The target is glutaredoxin-3, a bacterial protein.

Target sequence: MARDVTVYTTSTCPHCSHVKEFLSQKGVRFKEFNVADDERARDEMVRKTGRMAVPTIIVDGHVVVGFNRSELEKLLMQ

Starting antibody Fv, numbered sequentially along each chain: VH: QVQLVQSGAEVAKPGTSVKLSCKASGYDFTGYSIQWVKQRPGQGLEWIGTIYPLFNWTGYAQKFQGKATLTADKSSKTVYMHLSSLASEDSAVYYCARESIEGPYGLDYWGQGTSVTVSS VL: DIVMTQSHLSMSTSLGDPVSITCKASQDIGNLLAWYQQKPGQSPRRLIYSASSRAIGVPDRFTGSGAGTDFTFTISSVQAEDLAVYYCQQTLRLPLTFGGGTKLEIK

The two are predicted to dock like this:
Amino acid sequence: MARDVTVYTTSTCPHCSHVKEFLSQKGVRFKEFNVADDERARDEMVRKTGRMAVPTIIVDGHVVVGFNRSELEKLLMQ
Amino acid sequence: QVQLVQSGAEVAKPGTSVKLSCKASGYDFTGYSIQWVKQRPGQGLEWIGTIYPLFNWTGYAQKFQGKATLTADKSSKTVYMHLSSLASEDSAVYYCARESIEGPYGLDYWGQGTSVTVSS
Amino acid sequence: DIVMTQSHLSMSTSLGDPVSITCKASQDIGNLLAWYQQKPGQSPRRLIYSASSRAIGVPDRFTGSGAGTDFTFTISSVQAEDLAVYYCQQTLRLPLTFGGGTKLEIK
């Protein structure tokens, strides 16, 4: 069953790199949007999450603001 | 060392406007948002809004929509807050403070505050 | 908007005693809560972020706990310099609302 995972990042964000590494190690495919370069992705992130912060992860519609490993693990086990 | 230095106290008449400034130094200006917080005498902290210089983006609490306008000048590393149509309830101390774009960790450095007094 | 409630406007304590200050969120905010200290005539200072992480330079006597909607800030042994107003703030989503503050006093 494919997961719907989106990650909002910037190019120079260490926590963003850690999230992507974590998802890759779990074998989770994801879409990535760079919110420094993509105004539509920025607006979409704020509309969906209510927050302008990176990294922000959406797993099947559930929002995780910042790299919260335990919350991501919980969501990915469902 | 990180500093946020705010402009001096303001005394203004009702119905006029003021423009407050917050000059940042000692860090990568575009790596942080600058947020503004109101505190009336003897009262608590009230969140006004935020500006993200990297994204050229602003967000406001609904109460302050149309009251406060945030702008930034990257070359001088300064954020401005314009307060319009001043009334007695706008008399307060206004703080600027920063938050890293890399997480939702709260306001780690604060300016010294600017007192605004609205009197007839 | 997420409403943050600190049920006590003030609390009296004795030097050396523990004290706990509570903060309740109107919605589940996970662990995205910060605590600030504001001494008379000063700007606020962040003490705790992510509910329980101590900011750099903050003494060990300051701790935070909780998740979801119920949060607690504790000073294990109150010292004279701890007399201040303490605020919680949710950091989940805009507007980033504060609690009403709790003033710590010595009786």

The structures were computed, and every gain or loss in binding is a prediction drawn from a modeled interface, not a measurement.

The first candidate, heavy F55->Y + light N31->G + light L94->W, left predicted binding about level. In CDR-H2, heavy F55 had rested against target T10, V35, A36, R42 and M52, whereas the tyrosine kept only T10 and A36, and heavy W57 shifted toward the vacated surface. Light G31 gave up a faint touch on target N68. Light W94 kept its backbone hydrogen bond to target G50 and added packing on V46, R51 and M52. That packing may have offset the losses, which included hydrogen bonds from heavy Y52 and G103. The starting design stayed in place.

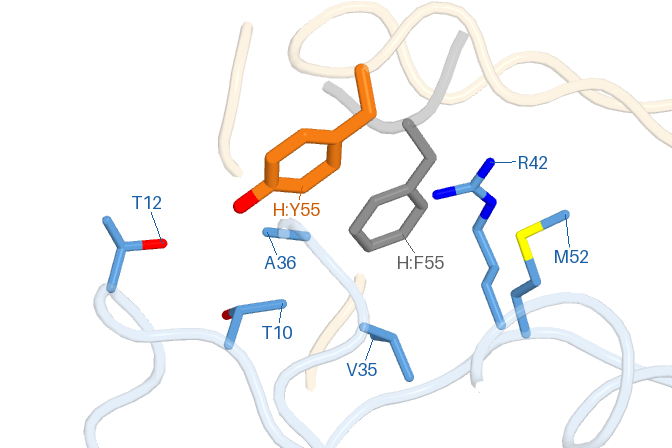
Heavy F55->Y near target T10, V35, A36, R42 and M52, with the old side chain in gray, the new one in orange and target residues in blue. Only one of the repeated predictions is pictured each time, with dashes for its possible hydrogen bonds; the discussion ignores those that don't recur across predictions.

Heavy F29->I + heavy S100->G + heavy P104->D produced a predicted loss. Heavy positions 29 and 100 had no lasting contact with the target before or after. Heavy P104, in CDR-H3, had lain against target V65 and G66, and the aspartate found no partner. The backbone bond from heavy G103 to target V54 also disappeared. A charge probably suited this nonpolar patch poorly, and removing a proline while adding a glycine may have loosened the loop.

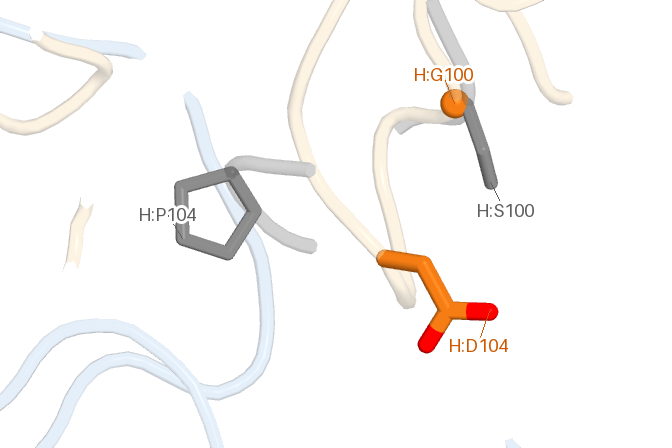
Heavy P104->D and heavy S100->G, with the old binder laid onto the new pose and no target residue near enough to draw.

With heavy I101->Y + light L32->E, the outcome was a predicted loss. The tyrosine preserved the CDR-H3 backbone bond to target V54 but gained nothing from its ring. Light L32, in CDR-L1, had grazed target V65, and the glutamate did not, while heavy Y52 lost its hydrogen bond to target R51. These small changes did not clearly explain the result.

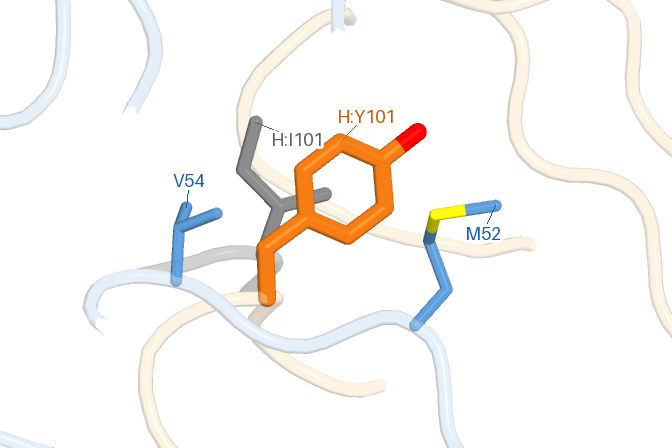
Heavy I101->Y beside target M52 and V54.

A predicted loss followed heavy Y52->I + light T91->D. In CDR-H2, heavy Y52 had hydrogen-bonded to target R51 and the M52 backbone while packing on M52, and isoleucine retained only the packing. In CDR-L3, light D91 kept the backbone bond to target R51 and added a salt bridge. CDR-H3 also rearranged, with heavy Y105 leaving target H15 for A53, V54 and V65. Whichever substitution was responsible, the extra charge pair was not enough to make up the difference.

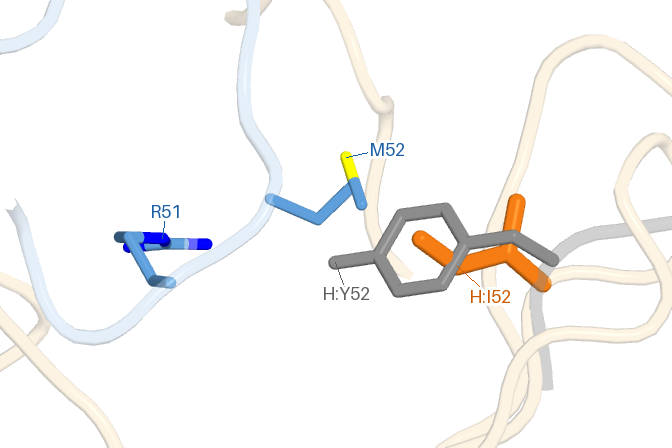
Heavy Y52->I next to target R51 and M52.

Heavy Y52->K, made alone, gave a large predicted loss. The lysine still packed on target M52 and bonded to its backbone, but it placed a positive charge beside target R51, where tyrosine had offered a hydrogen bond. Repulsion was the likely cause, especially since heavy E99 held that arginine in a salt bridge.

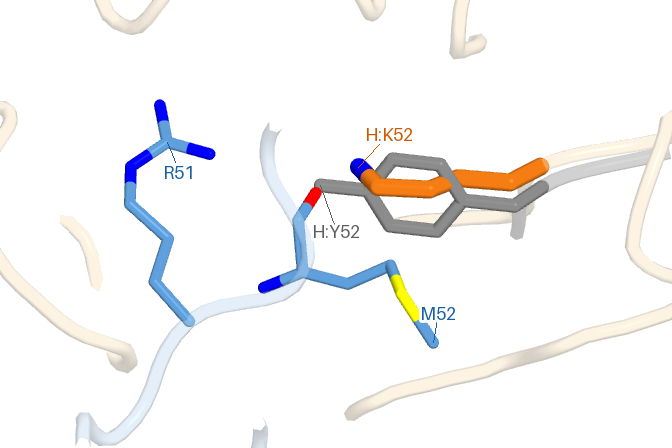
Heavy Y52->K with target R51 and M52.

The combination heavy G103->S + light T91->I + light R93->S came out as a predicted loss. Heavy S103 traded the glycine's backbone bond to target V54 for a hydrogen bond to H15, and neighboring heavy P104 and Y105 came off target V65 and H15, respectively. Light I91 preserved the backbone bond to target R51. Light R93 had lain against target G50, but serine only brushed T49 and R51. Either the disturbed CDR-H3 or the shorter CDR-L3 side chain could have been costly.

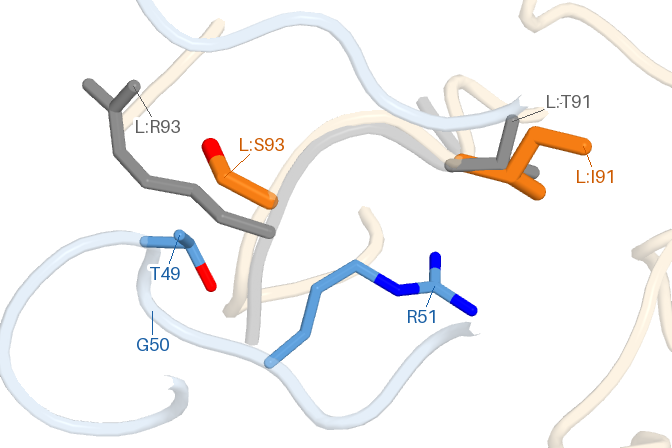
Light R93->S and light T91->I by target T49, G50 and R51.

For heavy W57->G + light R93->S, the result was a predicted loss. The CDR-H2 tryptophan had covered target V46 and M52, and glycine left just a trace of contact with M52. Light S93 again made only glancing contacts, and heavy Y52 lost its bond to target R51. Stripping a large ring from a hydrophobic surface was a plausible cause, though its effect could not be separated from the serine's.

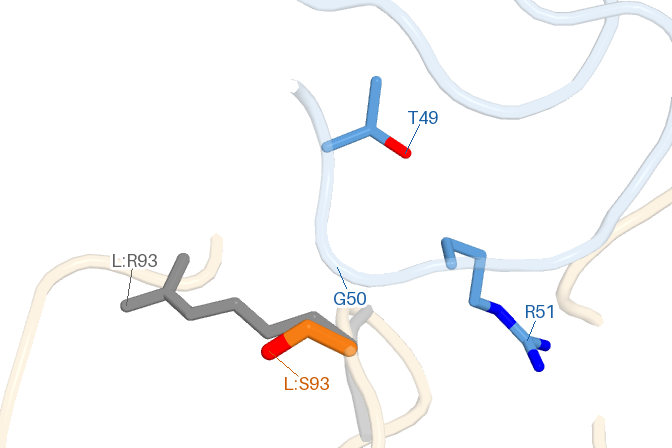
Light R93->S near target T49, G50 and R51.

The single substitution heavy Y52->F brought a predicted gain. Without the hydroxyl, the ring no longer hydrogen-bonded to target R51 or the M52 backbone, but it still packed on M52. Elsewhere, heavy E102 settled against the helical target residue H15 and bonded to both its side chain and its backbone. The tyrosine's bonds were therefore dispensable here, and the benefit may have come indirectly through CDR-H3. This became the best design so far.

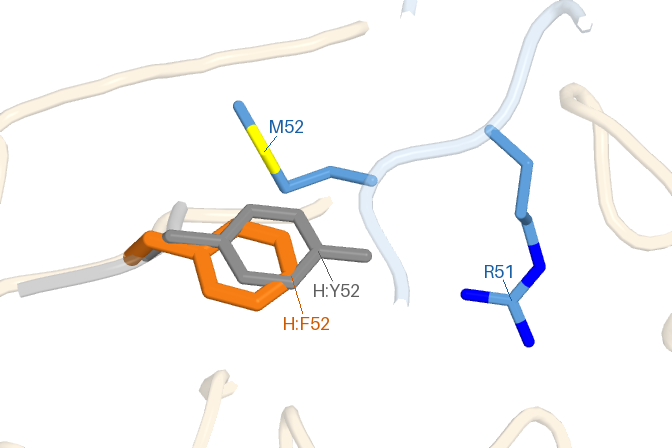
Heavy Y52->F alongside target R51 and M52.

On that background, heavy I101->L + light G30->Q yielded a predicted gain. Leucine kept the backbone bond to target V54 and moved its side-chain packing from V54 to M52, a flexible, nonpolar partner. In CDR-L1, light G30 had made no lasting contact, whereas glutamine reached the backbone of target V63, in a strand, with a hydrogen bond and lay against E71. Either substitution could have helped, and both were carried forward.

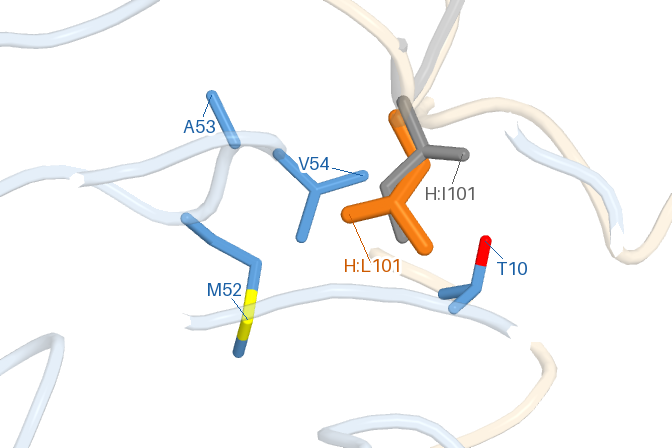
Heavy I101->L among target T10, M52, A53 and V54.

Predicted binding was essentially unchanged by heavy F52->S + heavy L101->V + light R93->M. Both smaller heavy-chain residues lost their packing on target M52, although V101 held the backbone bond to V54. Light M93 lay against target G50 as arginine had, suggesting that this contact needed length more than charge. Heavy F55 gained packing on target T10 and V35, which may have compensated, but the contacts did not fully explain the tolerance. None of these substitutions was kept.

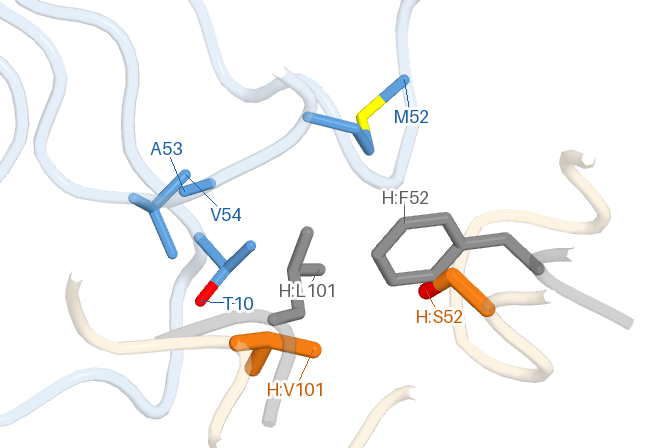
Heavy L101->V and heavy F52->S, shown with target T10, M52, A53 and V54.

Heavy L101->Q led to a predicted loss. The backbone bond to target V54 survived, but the side chain left M52 for V54. Heavy Y105 also lost a hydrogen bond to target H15, and light Q30 came off E71. Since valine had also left M52 in a candidate that held level, the likelier problem was a polar amide in nonpolar surroundings.

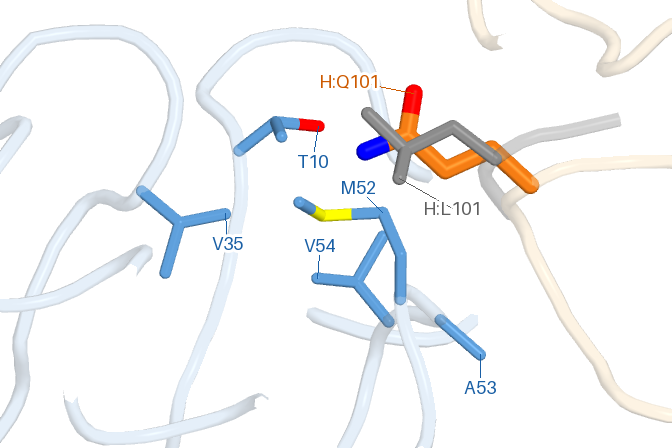
Heavy L101->Q amid target T10, V35, M52, A53 and V54.

Reverting with light Q30->G resulted in a predicted loss. The hydrogen bond to the target V63 backbone and the packing on E71 both vanished, with no other contact changing. This isolated the glutamine as a contributor to the earlier predicted gain, probably because it anchored CDR-L1 to the target's strand.

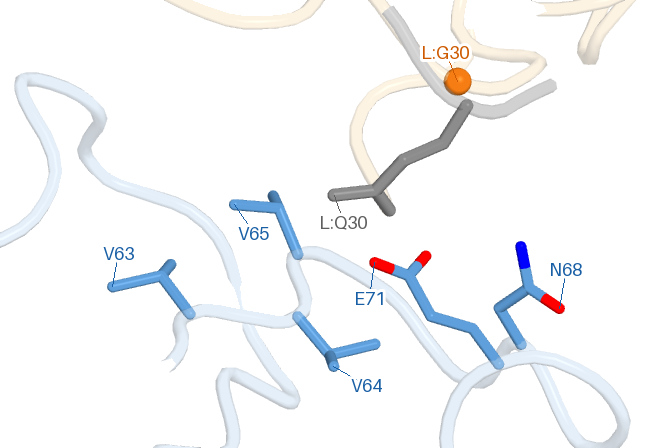
Light Q30->G facing target V63, V64, V65, N68 and E71.

Heavy F55->Q + light Q30->W registered a large predicted loss. Heavy F55 had packed on target A36, R42 and M52, and glutamine retained only R42. Light W30 spread across target V63, V64 and V65 but gave up the backbone hydrogen bond and the E71 contact. Broad packing on the valines apparently could not repay the lost ring and polar anchor, though the share of each substitution was unknown.

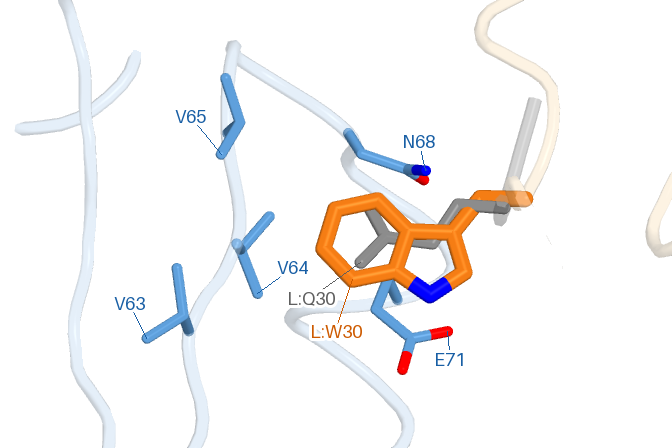
Light Q30->W against target V63, V64, V65, N68 and E71.

The candidate with heavy P104->G + light N31->H + light L96->Y showed a predicted loss. Glycine gave up the proline's packing on target V65 and G66, and light H31 lost the hydrogen bond that asparagine had by then formed with target N68. Light L96 had packed on target R51, but the bulkier tyrosine only skimmed R51 and M52. The salt bridge from heavy E99 to target R51 also broke, so a more flexible CDR-H3 or a crowding tyrosine may have disturbed the arginine's seat.

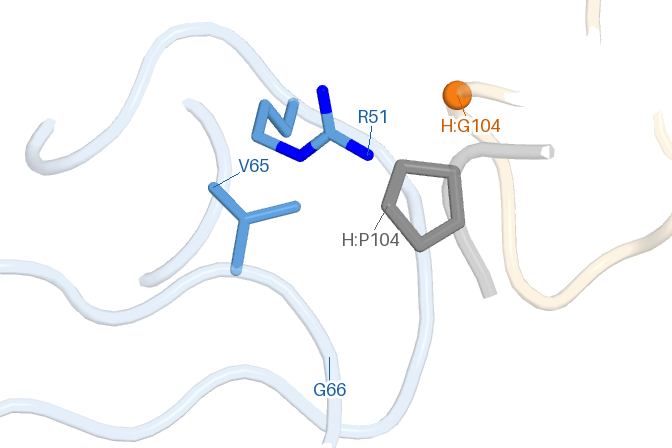
Heavy P104->G near target R51, V65 and G66.

Heavy F52->Y + light T91->L + light L92->R gave a predicted gain. The restored tyrosine again bonded to target R51 and the M52 backbone. Light L91 kept its backbone bond to target R51, and heavy P104 now packed on that arginine. Light L92 had only grazed target R51 and V65, whereas R92 bonded to the T49 backbone and laid its long side chain on V65. Light Q30 lost its contact with target E71. Because phenylalanine had earlier outperformed tyrosine, the CDR-L3 pair was the likelier source of the improvement, but no variant isolated it. All three substitutions were kept.

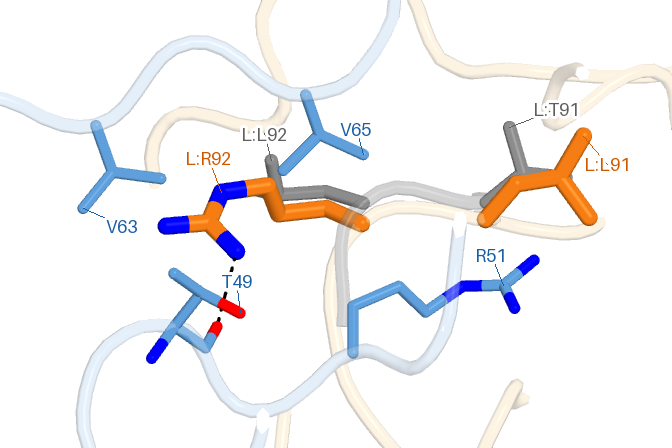
Light L92->R and light T91->L with target T49, R51, V63 and V65.

That candidate was the best overall, with a confidently modeled interface and a large predicted gain over the start. Its net changes were heavy I101->L + light G30->Q + light T91->L + light L92->R.

Final sequence: VH: QVQLVQSGAEVAKPGTSVKLSCKASGYDFTGYSIQWVKQRPGQGLEWIGTIYPLFNWTGYAQKFQGKATLTADKSSKTVYMHLSSLASEDSAVYYCARESLEGPYGLDYWGQGTSVTVSS VL: DIVMTQSHLSMSTSLGDPVSITCKASQDIQNLLAWYQQKPGQSPRRLIYSASSRAIGVPDRFTGSGAGTDFTFTISSVQAEDLAVYYCQQLRRLPLTFGGGTKLEIK

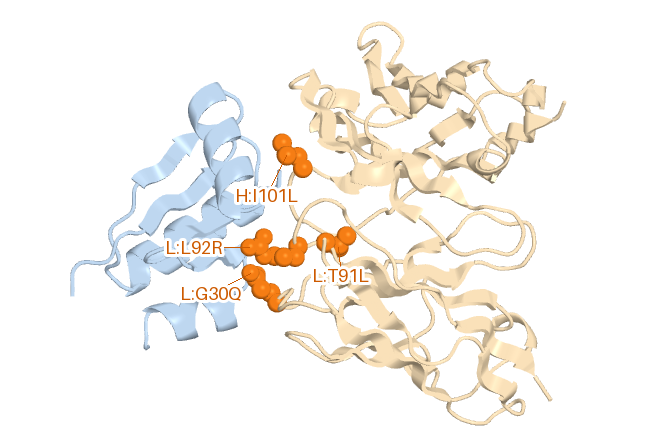
The whole final complex, with the target in pale blue, the binder in pale orange and side chains that differ from the start as orange spheres.

The predictions favored a binder built around the target's G50 to V54 loop. Target R51 was held by an acid at heavy 99, with leucine at light 96 and proline at heavy 104 packed against it. Target M52 and its neighbors suited aromatic rings at heavy 55 and 57 and a nonpolar aliphatic residue at heavy 101. Heavy 52 did well as phenylalanine or tyrosine, although serine was tolerated in one combination. Backbone bonds from heavy 101 and G103 to target V54, and from light 91 and 94 to target R51 and G50, completed the core.

At the rim, the predictions favored polar side chains able to reach the target's backbone: light Q30 to V63, heavy E102 to H15 and, less certainly, light R92 to T49. The clearest things to avoid were a positive charge at heavy 52, a polar amide at heavy 101 and removal of the glutamine at light 30. On the weaker evidence of combined substitutions, the predictions also disfavored replacing heavy G103 or P104, losing the rings at heavy 55 or 57, shortening light 93 and enlarging light 96.